The target was an acylphosphatase from Lactobacillaceae, a small enzyme that hydrolyses acyl phosphates. The site spanned one of its helices, the neighbouring loops and a strand near the C-terminus.

Target sequence: MRAVTLQASGRVQGVGFRWATKVAADKCGVNGIVRNLMDGSVFIEAEGEDQRVQVFIDVIKQSPTDFGKVNKLIVNDVEPQNYHNFRITN

Starting minibinder, 63 residues: MLTQKERNEREARILLAKFAEFARLVREDAARPDGEQPEFFLEDVREAGEFVAREVKRILARN

Predicted complex (target, then binder):
Amino acid sequence: MRAVTLQASGRVQGVGFRWATKVAADKCGVNGIVRNLMDGSVFIEAEGEDQRVQVFIDVIKQSPTDFGKVNKLIVNDVEPQNYHNFRITN
Amino acid sequence: MLTQKERNEREARILLAKFAEFARLVREDAARPDGEQPEFFLEDVREAGEFVAREVKRILARN
Repeated sequence: MRAVTLQASGRVQGVGFRWATKVAADKCGVNGIVRNLMDGSVFIEAEGEDQRVQVFIDVIKQSPTDFGKVNKLIVNDVEPQNYHNFRITN
Repeated sequence: MLTQKERNEREARILLAKFAEFARLVREDAARPDGEQPEFFLEDVREAGEFVAREVKRILARN
């Protein structure tokens, strides 16, 4: 079990990034949340099997949507929250 | 090999097809009973559609 937070900056709001992040999370088999932040970035919590979490990070780094672009990605390891699915929260 | 005009038109068609699939998946998810709020889905579709419309115009203006 690995849990991370991601903060993605770039062209990540208003381009379907949150939805594409959820699709990527479901395909990778990770749970968590995604939401827009007031500074224009997108915040993600993701948890699951270590290999699946790493694949998910790699997908986000290269942008999960053809409409967006990730210029910076901050990754932090955190304690699991025990999510049962992956959801968009705002 | 494709001309620049043909590449631009293909790029625009691919972008539109990807948006159509995105919009379809969002609408399917919005119909689920599992507690996600439909307004997030509709907002994401609207914003992505506005971006895609601008990008298609920009791509085709290269012709």

The binder's two helices surrounded the target's Phe67 with Leu15, Phe19, Phe51 and Val52, and its Trp19 with Phe22, Val26, Asp29 and Phe41. Binder Asp44 formed a salt bridge with target Arg18.

All structures and binding changes here were computed, not measured. Each candidate was compared with the parent sequence, meaning the best design up to that point.

## Candidate 1: Leu15, Phe40 and Arg58

This candidate had methionine in place of Leu15, tyrosine in place of Phe40 and glutamate in place of Arg58. Leu15 had touched target Phe67, Phe40 had rested on Thr89 and Asn90, and Arg58 had no steady partner. Predicted binding was about the same, so the parent sequence stayed. Met15 kept Phe67 and Tyr40 added target Ile88, suggesting that both did much the same job as before.

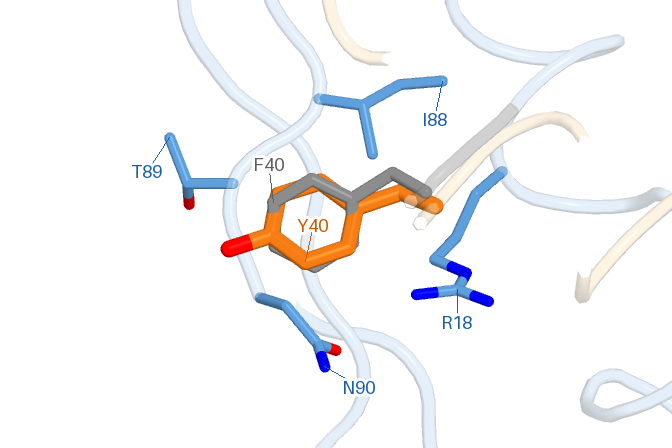
Tyrosine (orange) in place of Phe40 (gray), with target Arg18, Ile88, Thr89 and Asn90 (blue). These views use one predicted model apiece and draw its polar contacts as dashes; a bond that most other predictions lack is treated as absent in the text.

## Candidate 2: Pro38, Phe40 and Glu43

Alanine went in place of Pro38, leucine in place of Phe40 and glutamine in place of Glu43. Pro38 had no regular target contact, Phe40 lay on Thr89 and Asn90, and Glu43 grazed Arg18. The candidate came out ahead in the prediction and became the parent sequence. Leu40 settled on target Ile88, while Gln43 still only grazed Arg18. Binder Glu36 gained a salt bridge to Arg87, and Phe41 reached Lys22. The helix may have seated better against the strand, though no single mutation could be credited.

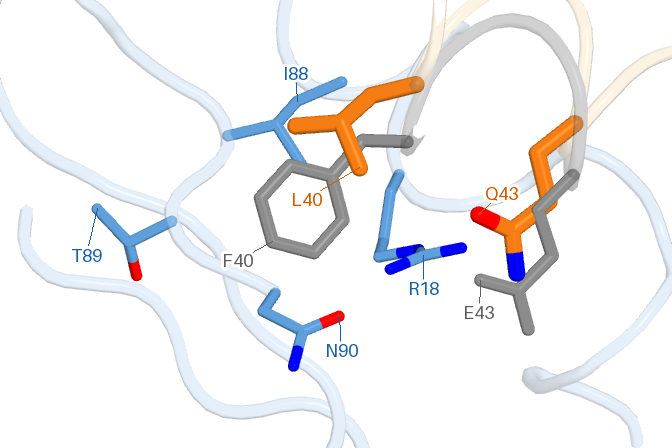
Leucine in place of Phe40 and glutamine in place of Glu43, with target Arg18, Ile88, Thr89 and Asn90.

## Candidate 3: Glu47

Tyrosine was tried in place of Glu47, which lay against target Gly14. It was predicted to weaken binding, and the binder could no longer be placed reliably. The ring may have been too bulky so near the loop's backbone.

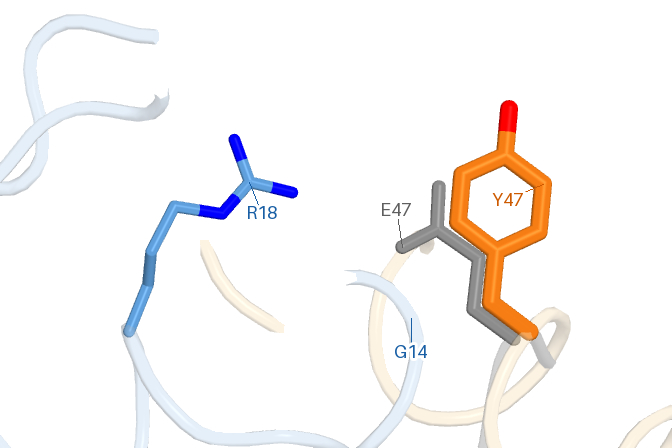
Tyrosine in place of Glu47, overlaid on the parent's pose, with target Gly14 and Arg18.

## Candidate 4: Asn63

The mutation was arginine in place of Asn63, the binder's terminal residue, which had no lasting target contact. The prediction hardly moved. Arginine found no partner either, which probably explained the indifference.

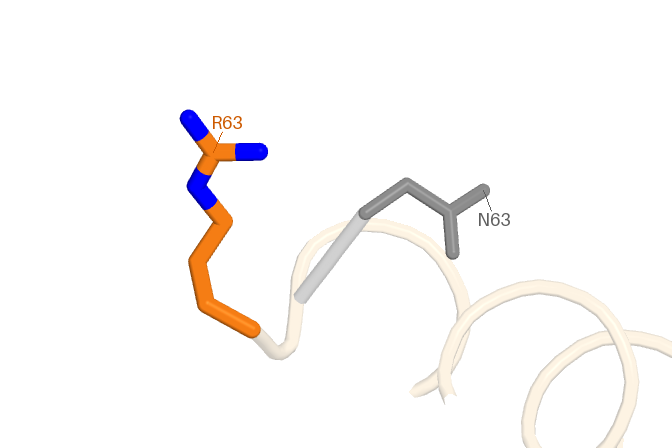
Arginine in place of Asn63, with the old binder overlaid on the new pose and no target residue near enough to draw.

## Candidate 5: Lys18

Here tyrosine stood in place of binder Lys18, which had leaned on target Asp66 and Phe67. The candidate came out far behind in the prediction, without a dependable bound structure. Lysine's flexible chain and positive tip plausibly suited that acidic and aromatic pair better than a rigid ring.

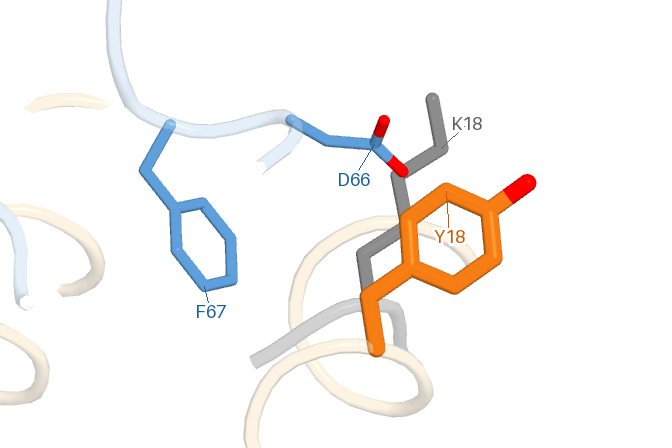
Tyrosine in place of binder Lys18, with target Asp66 and Phe67.

## Candidate 6: Asp44

Tryptophan went in place of Asp44, which had touched target Gly16 and Trp19, paired with Arg18 and hydrogen-bonded to the Trp19 backbone. This was predicted to be severely damaging, and no convincing complex emerged. A small carboxylate suits the start of a helix, where backbone NH groups are exposed, and an indole probably lacked both the chemistry and the room.

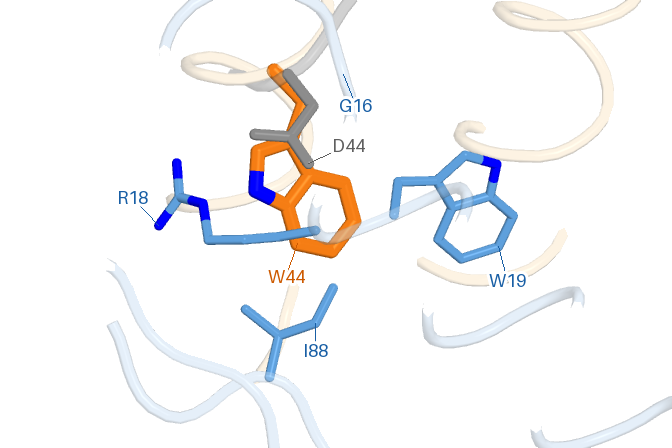
Tryptophan in place of Asp44, with target Gly16, Arg18, Trp19 and Ile88.

## Candidate 7: Glu36

This candidate carried aspartate in place of Glu36, the salt-bridge partner of target Arg87. The mutation was predicted to be tolerated, without benefit. Asp36 kept the bridge, so either length of acid apparently served.

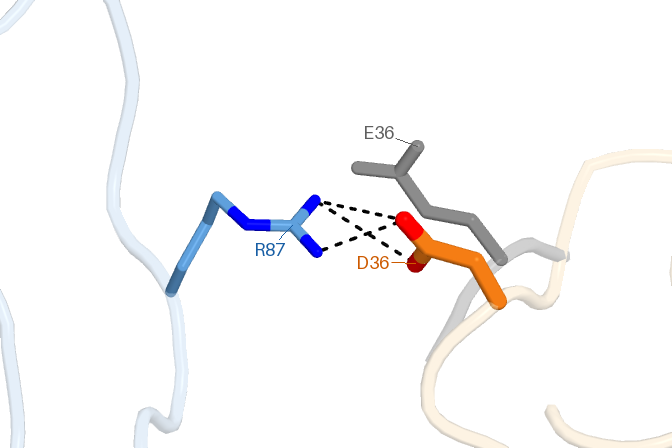
Aspartate in place of Glu36, with target Arg87.

## Candidate 8: Leu25

Tyrosine was put in place of Leu25, which sat against target Trp19. In the prediction it fell behind the parent sequence. Yet Tyr25 kept Trp19 and added Val23, and binder Leu40 reached Asn90. The contacts did not explain the loss, but they showed that touching more of the target was no guarantee of improvement.

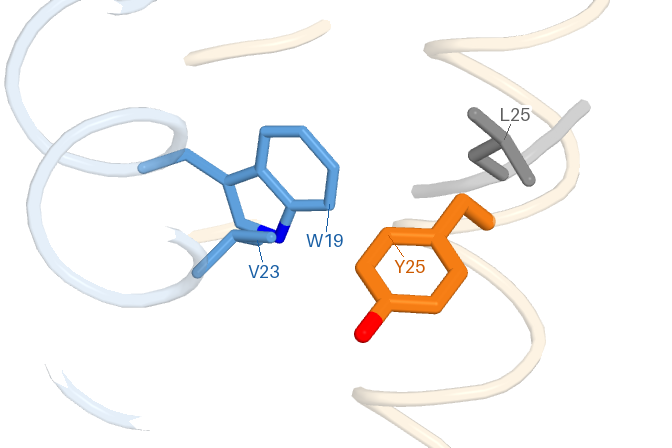
Tyrosine in place of Leu25, with target Trp19 and Val23.

## Candidate 9: Asp29, Glu36 and Glu47

The mutations were leucine in place of Asp29, aspartate in place of Glu36 and lysine in place of Glu47. The old residues had, respectively, brushed target Trp19, paired with Arg87 and touched Gly14. Binding was predicted to weaken sharply, and the binder's position became uncertain. Since Asp36 had been tolerated alone, suspicion fell on the other two, which made the binder less negative opposite an arginine-rich site.

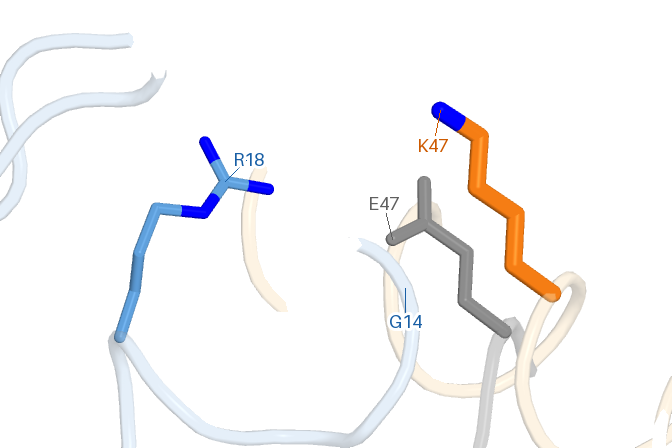
Lysine in place of Glu47, with target Gly14 and Arg18.

## Candidate 10: Phe41

Methionine went in place of Phe41, which lay among target Trp19, Lys22 and Ile88. The candidate came out level in the prediction and was not kept. Met41 held Trp19 and Ile88 but lost Lys22, while binder Leu40 picked up Asn90. A long hydrophobic chain seemed able to stand in for the ring.

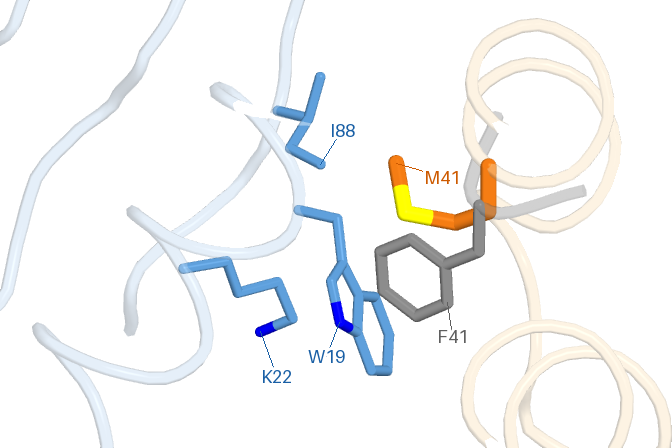
Methionine in place of Phe41, with target Trp19, Lys22 and Ile88.

## Candidate 11: Leu40, Phe41 and Val52

This one combined serine in place of Leu40, leucine in place of Phe41 and serine in place of Val52. On the target, Leu40 had touched Ile88, Phe41 had met Trp19, Lys22 and Ile88, and Val52 had covered Phe67. The set was predicted to be damaging.

Ser40 hydrogen-bonded to target Arg18 instead, Leu41 lost Lys22, and Ser52 scarcely reached Phe67. Binder Lys18 gained a salt bridge to Asp66, but Glu36 lost its bridge and Asp44 its bond to the Trp19 backbone. The new polar contacts apparently did not repay these losses, although the blame could not be divided.

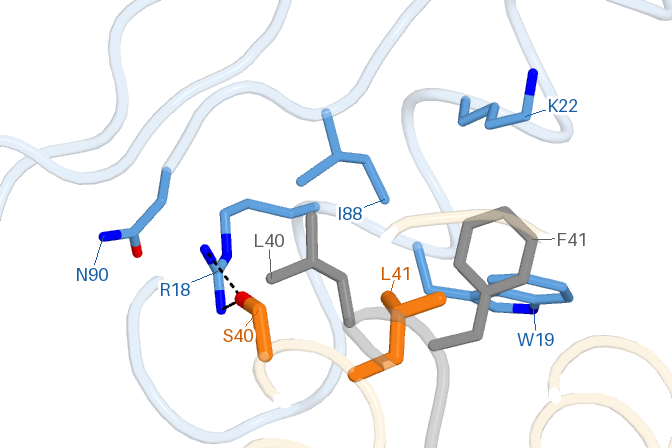
Leucine in place of Phe41 and serine in place of Leu40, with target Arg18, Trp19, Lys22, Ile88 and Asn90.

## Candidate 12: Leu15, Gln37 and Phe51

Glutamate went in place of Leu15, histidine in place of Gln37 and asparagine in place of Phe51. Leu15 and Phe51 had flanked target Phe67, with Phe51 also on Arg11 and Val15. Gln37 had lain along Arg87 and Ile88, hydrogen-bonding to the latter's backbone. The prediction put this candidate far behind, with no trustworthy pose. Making the pocket around Phe67 polar was a likely cause, though His37 may have contributed.

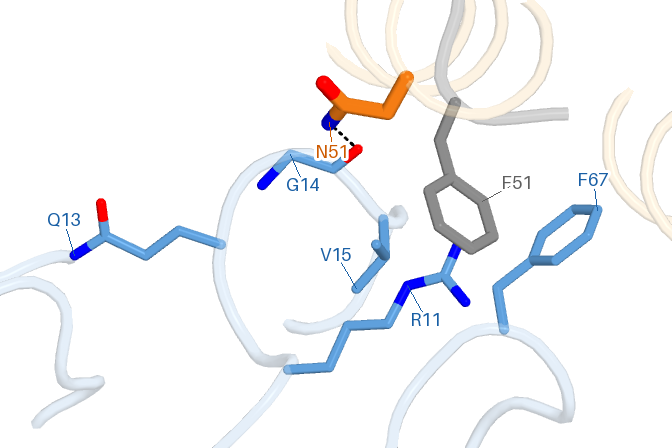
Asparagine in place of Phe51, with target Arg11, Gln13, Gly14, Val15 and Phe67.

## Candidate 13: Gln37

Leucine was tried in place of Gln37, which touched target Arg87 and Ile88 and bonded to the Ile88 backbone. The mutation was predicted to weaken binding. Leu37 still touched Ile88 but could not make the hydrogen bond. Binder Glu36 lost Arg87, Leu40 lost Ile88, and Lys18 traded its Phe67 contact for a salt bridge to Asp66. The amide had probably helped align the helix with the strand.

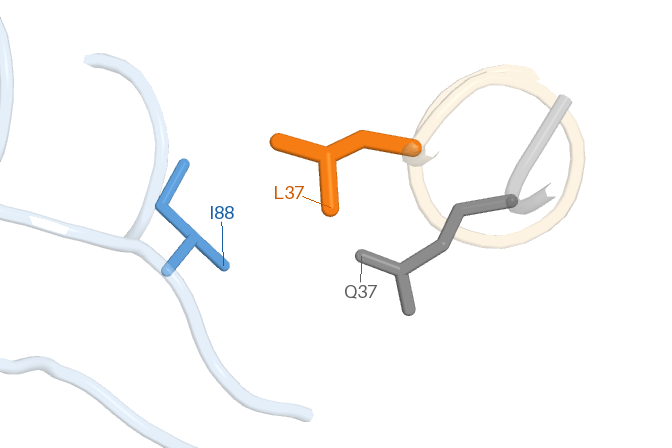
Leucine in place of Gln37, with target Ile88 and the old binder overlaid on the new pose.

## Candidate 14: Leu15, Lys18 and Gln37

The binder received aspartate in place of Leu15, valine in place of Lys18 and glutamate in place of Gln37. Leu15 had contacted target Phe67, Lys18 both Asp66 and Phe67, and Gln37 the strand at Arg87 and Ile88. Predicted binding dropped steeply, leaving no reliable arrangement to inspect. Putting a charge against Phe67 could have been costly, but the mutations were not tested separately.

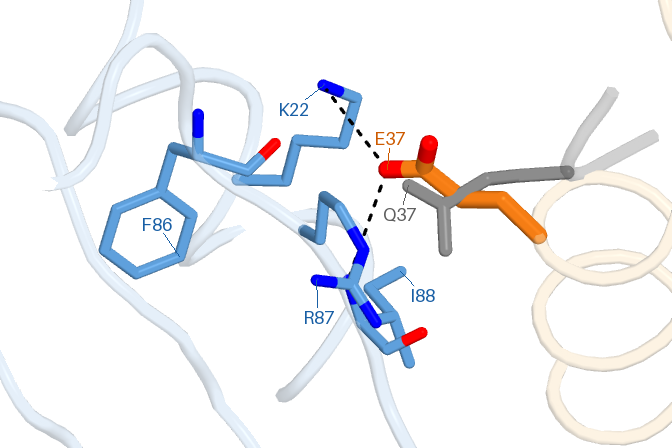
Glutamate in place of Gln37, with target Lys22, Phe86, Arg87 and Ile88.

## Candidate 15: Pro33

Glutamate went in place of Pro33, a loop residue with no consistent target contact. This was predicted to strengthen binding greatly, and the candidate became the parent sequence. Glu33 formed a salt bridge with target Lys22, and binder Asp34 gained one with Arg87. The added acid likely suited this basic patch, and removing proline may also have let the loop adjust.

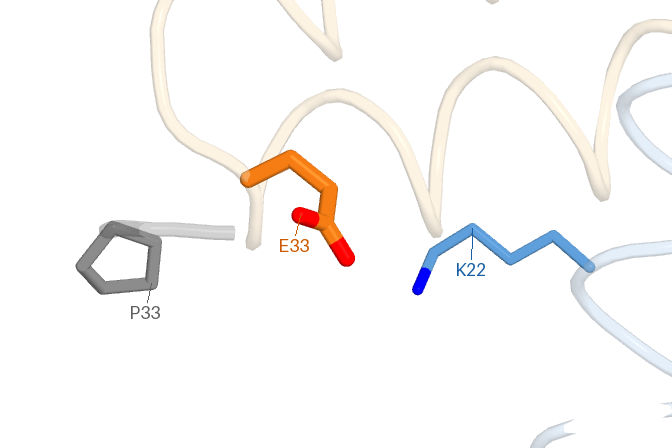
Glutamate in place of Pro33, with target Lys22 and the old binder overlaid on the new pose.

## Candidate 16: Glu9

This candidate had arginine in place of Glu9, which had no steady partner on the target. It was predicted to be tolerated, and the parent sequence stayed. Arg9 made no lasting contact either. The bridge from binder Glu33 to Lys22 disappeared, however, hinting that this pairing alone did not account for the previous gain.

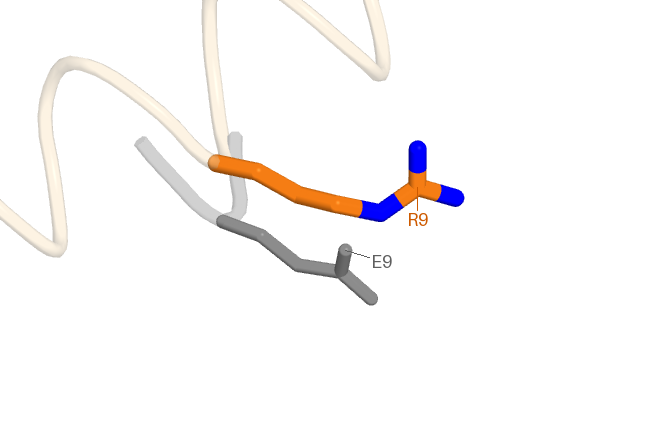
Arginine in place of Glu9, with no target residue near enough to draw.

## Candidate 17: Val45

Glutamate was put in place of Val45, a second-helix residue without regular target contact. The candidate came out far ahead in the prediction and was carried forward. Glu45 made no steady contact itself, but neighbouring Asp44 gained a hydrogen bond to the backbone of target Arg18 and renewed its packing on Trp19. The effect seemed indirect, perhaps through better seating or longer-range attraction to the basic site.

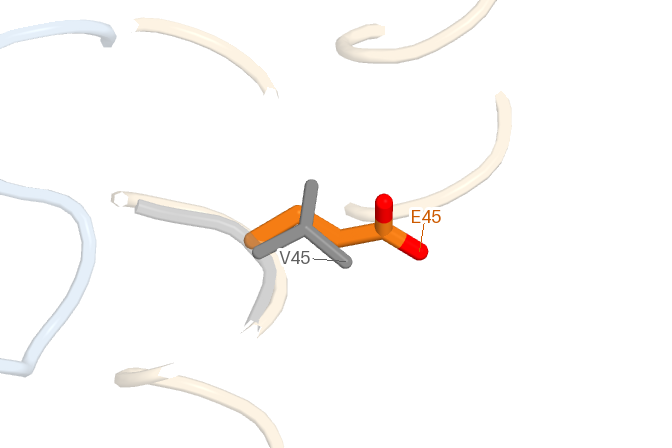
Glutamate in place of Val45, with no target residue close enough to show.

## Candidate 18: Arg27

The mutation was glutamate in place of Arg27, a first-helix residue that did not steadily engage the target. Predicted binding was essentially unchanged, so it was not kept. Glu27 also found no partner, and extra negative charge evidently did not help everywhere.

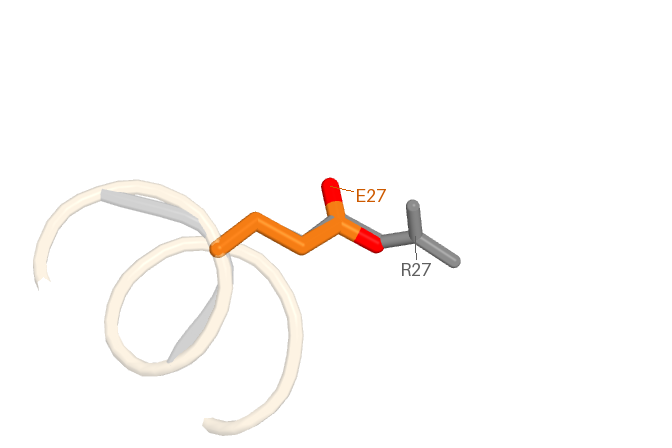
Glutamate in place of Arg27, with no target residue within drawing range.

## Candidate 19: Gln37

Leucine in place of Gln37 was tried again, now alongside Glu33 and Glu45. Here the glutamine had touched target Arg87 and bonded to the Ile88 backbone. The mutation was predicted to be highly damaging. Leu37 merely rested on Ile88, and binder Asp44 lost its bond to the Arg18 backbone. Disruption beyond the mutated position in both backgrounds supported an anchoring role for glutamine.

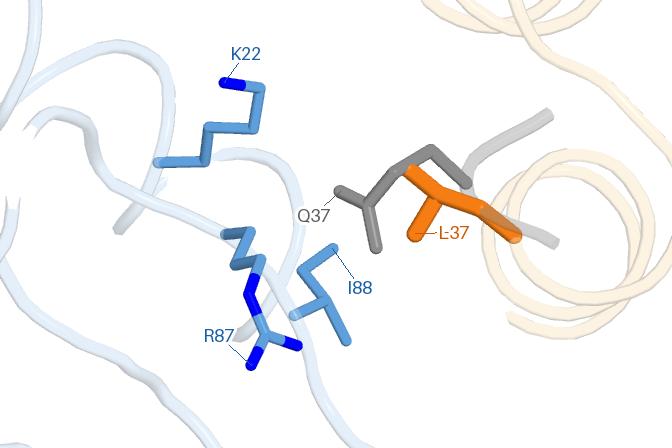
Leucine in place of Gln37, with target Lys22, Arg87 and Ile88.

## The resulting design and what the predictions favored

The best design was candidate 17, which came out far ahead of the start in the prediction and had a confidently modelled interface. Its new residues were Glu33, Ala38, Leu40, Gln43 and Glu45.

Final sequence: MLTQKERNEREARILLAKFAEFARLVREDAAREDGEQAELFLQDEREAGEFVAREVKRILARN

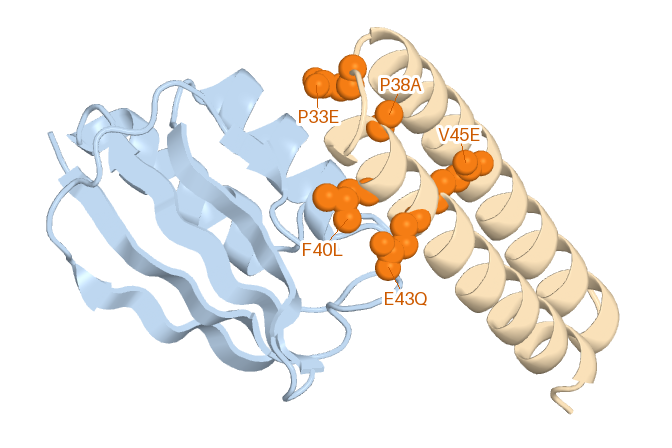
The final complex, with the target pale blue, the binder pale orange and side chains that differ from the start as orange spheres.

The predictions favored hydrophobic cover for the target's Phe67 and Trp19. Binder Leu15, Phe19, Phe22, Phe51 and Val52 enclosed Phe67, with the flexible Lys18 at the rim beside Asp66. Binder Phe22, Leu25, Val26 and Phe41 surrounded Trp19, to which Asp29 added a hydrogen bond, and Leu40 covered Ile88. Methionine was tolerated at binder positions 15 and 41.

They also favored precise polar anchors on the binder: a small acid at 44 for target Arg18 and the nearby backbone, and glutamine at 37 for the Ile88 backbone. Binder Glu47 and Ala48 lay close against target Gly14, the latter through a backbone hydrogen bond. The largest predicted gains came from glutamates at 33 and 45, although neither held a steady target contact in the final model.

The predictions disfavored bulky aromatics at binder positions 18, 25, 44 and 47, leucine at 37, and combinations that made the Phe67 pocket polar or stripped acids from the binding face.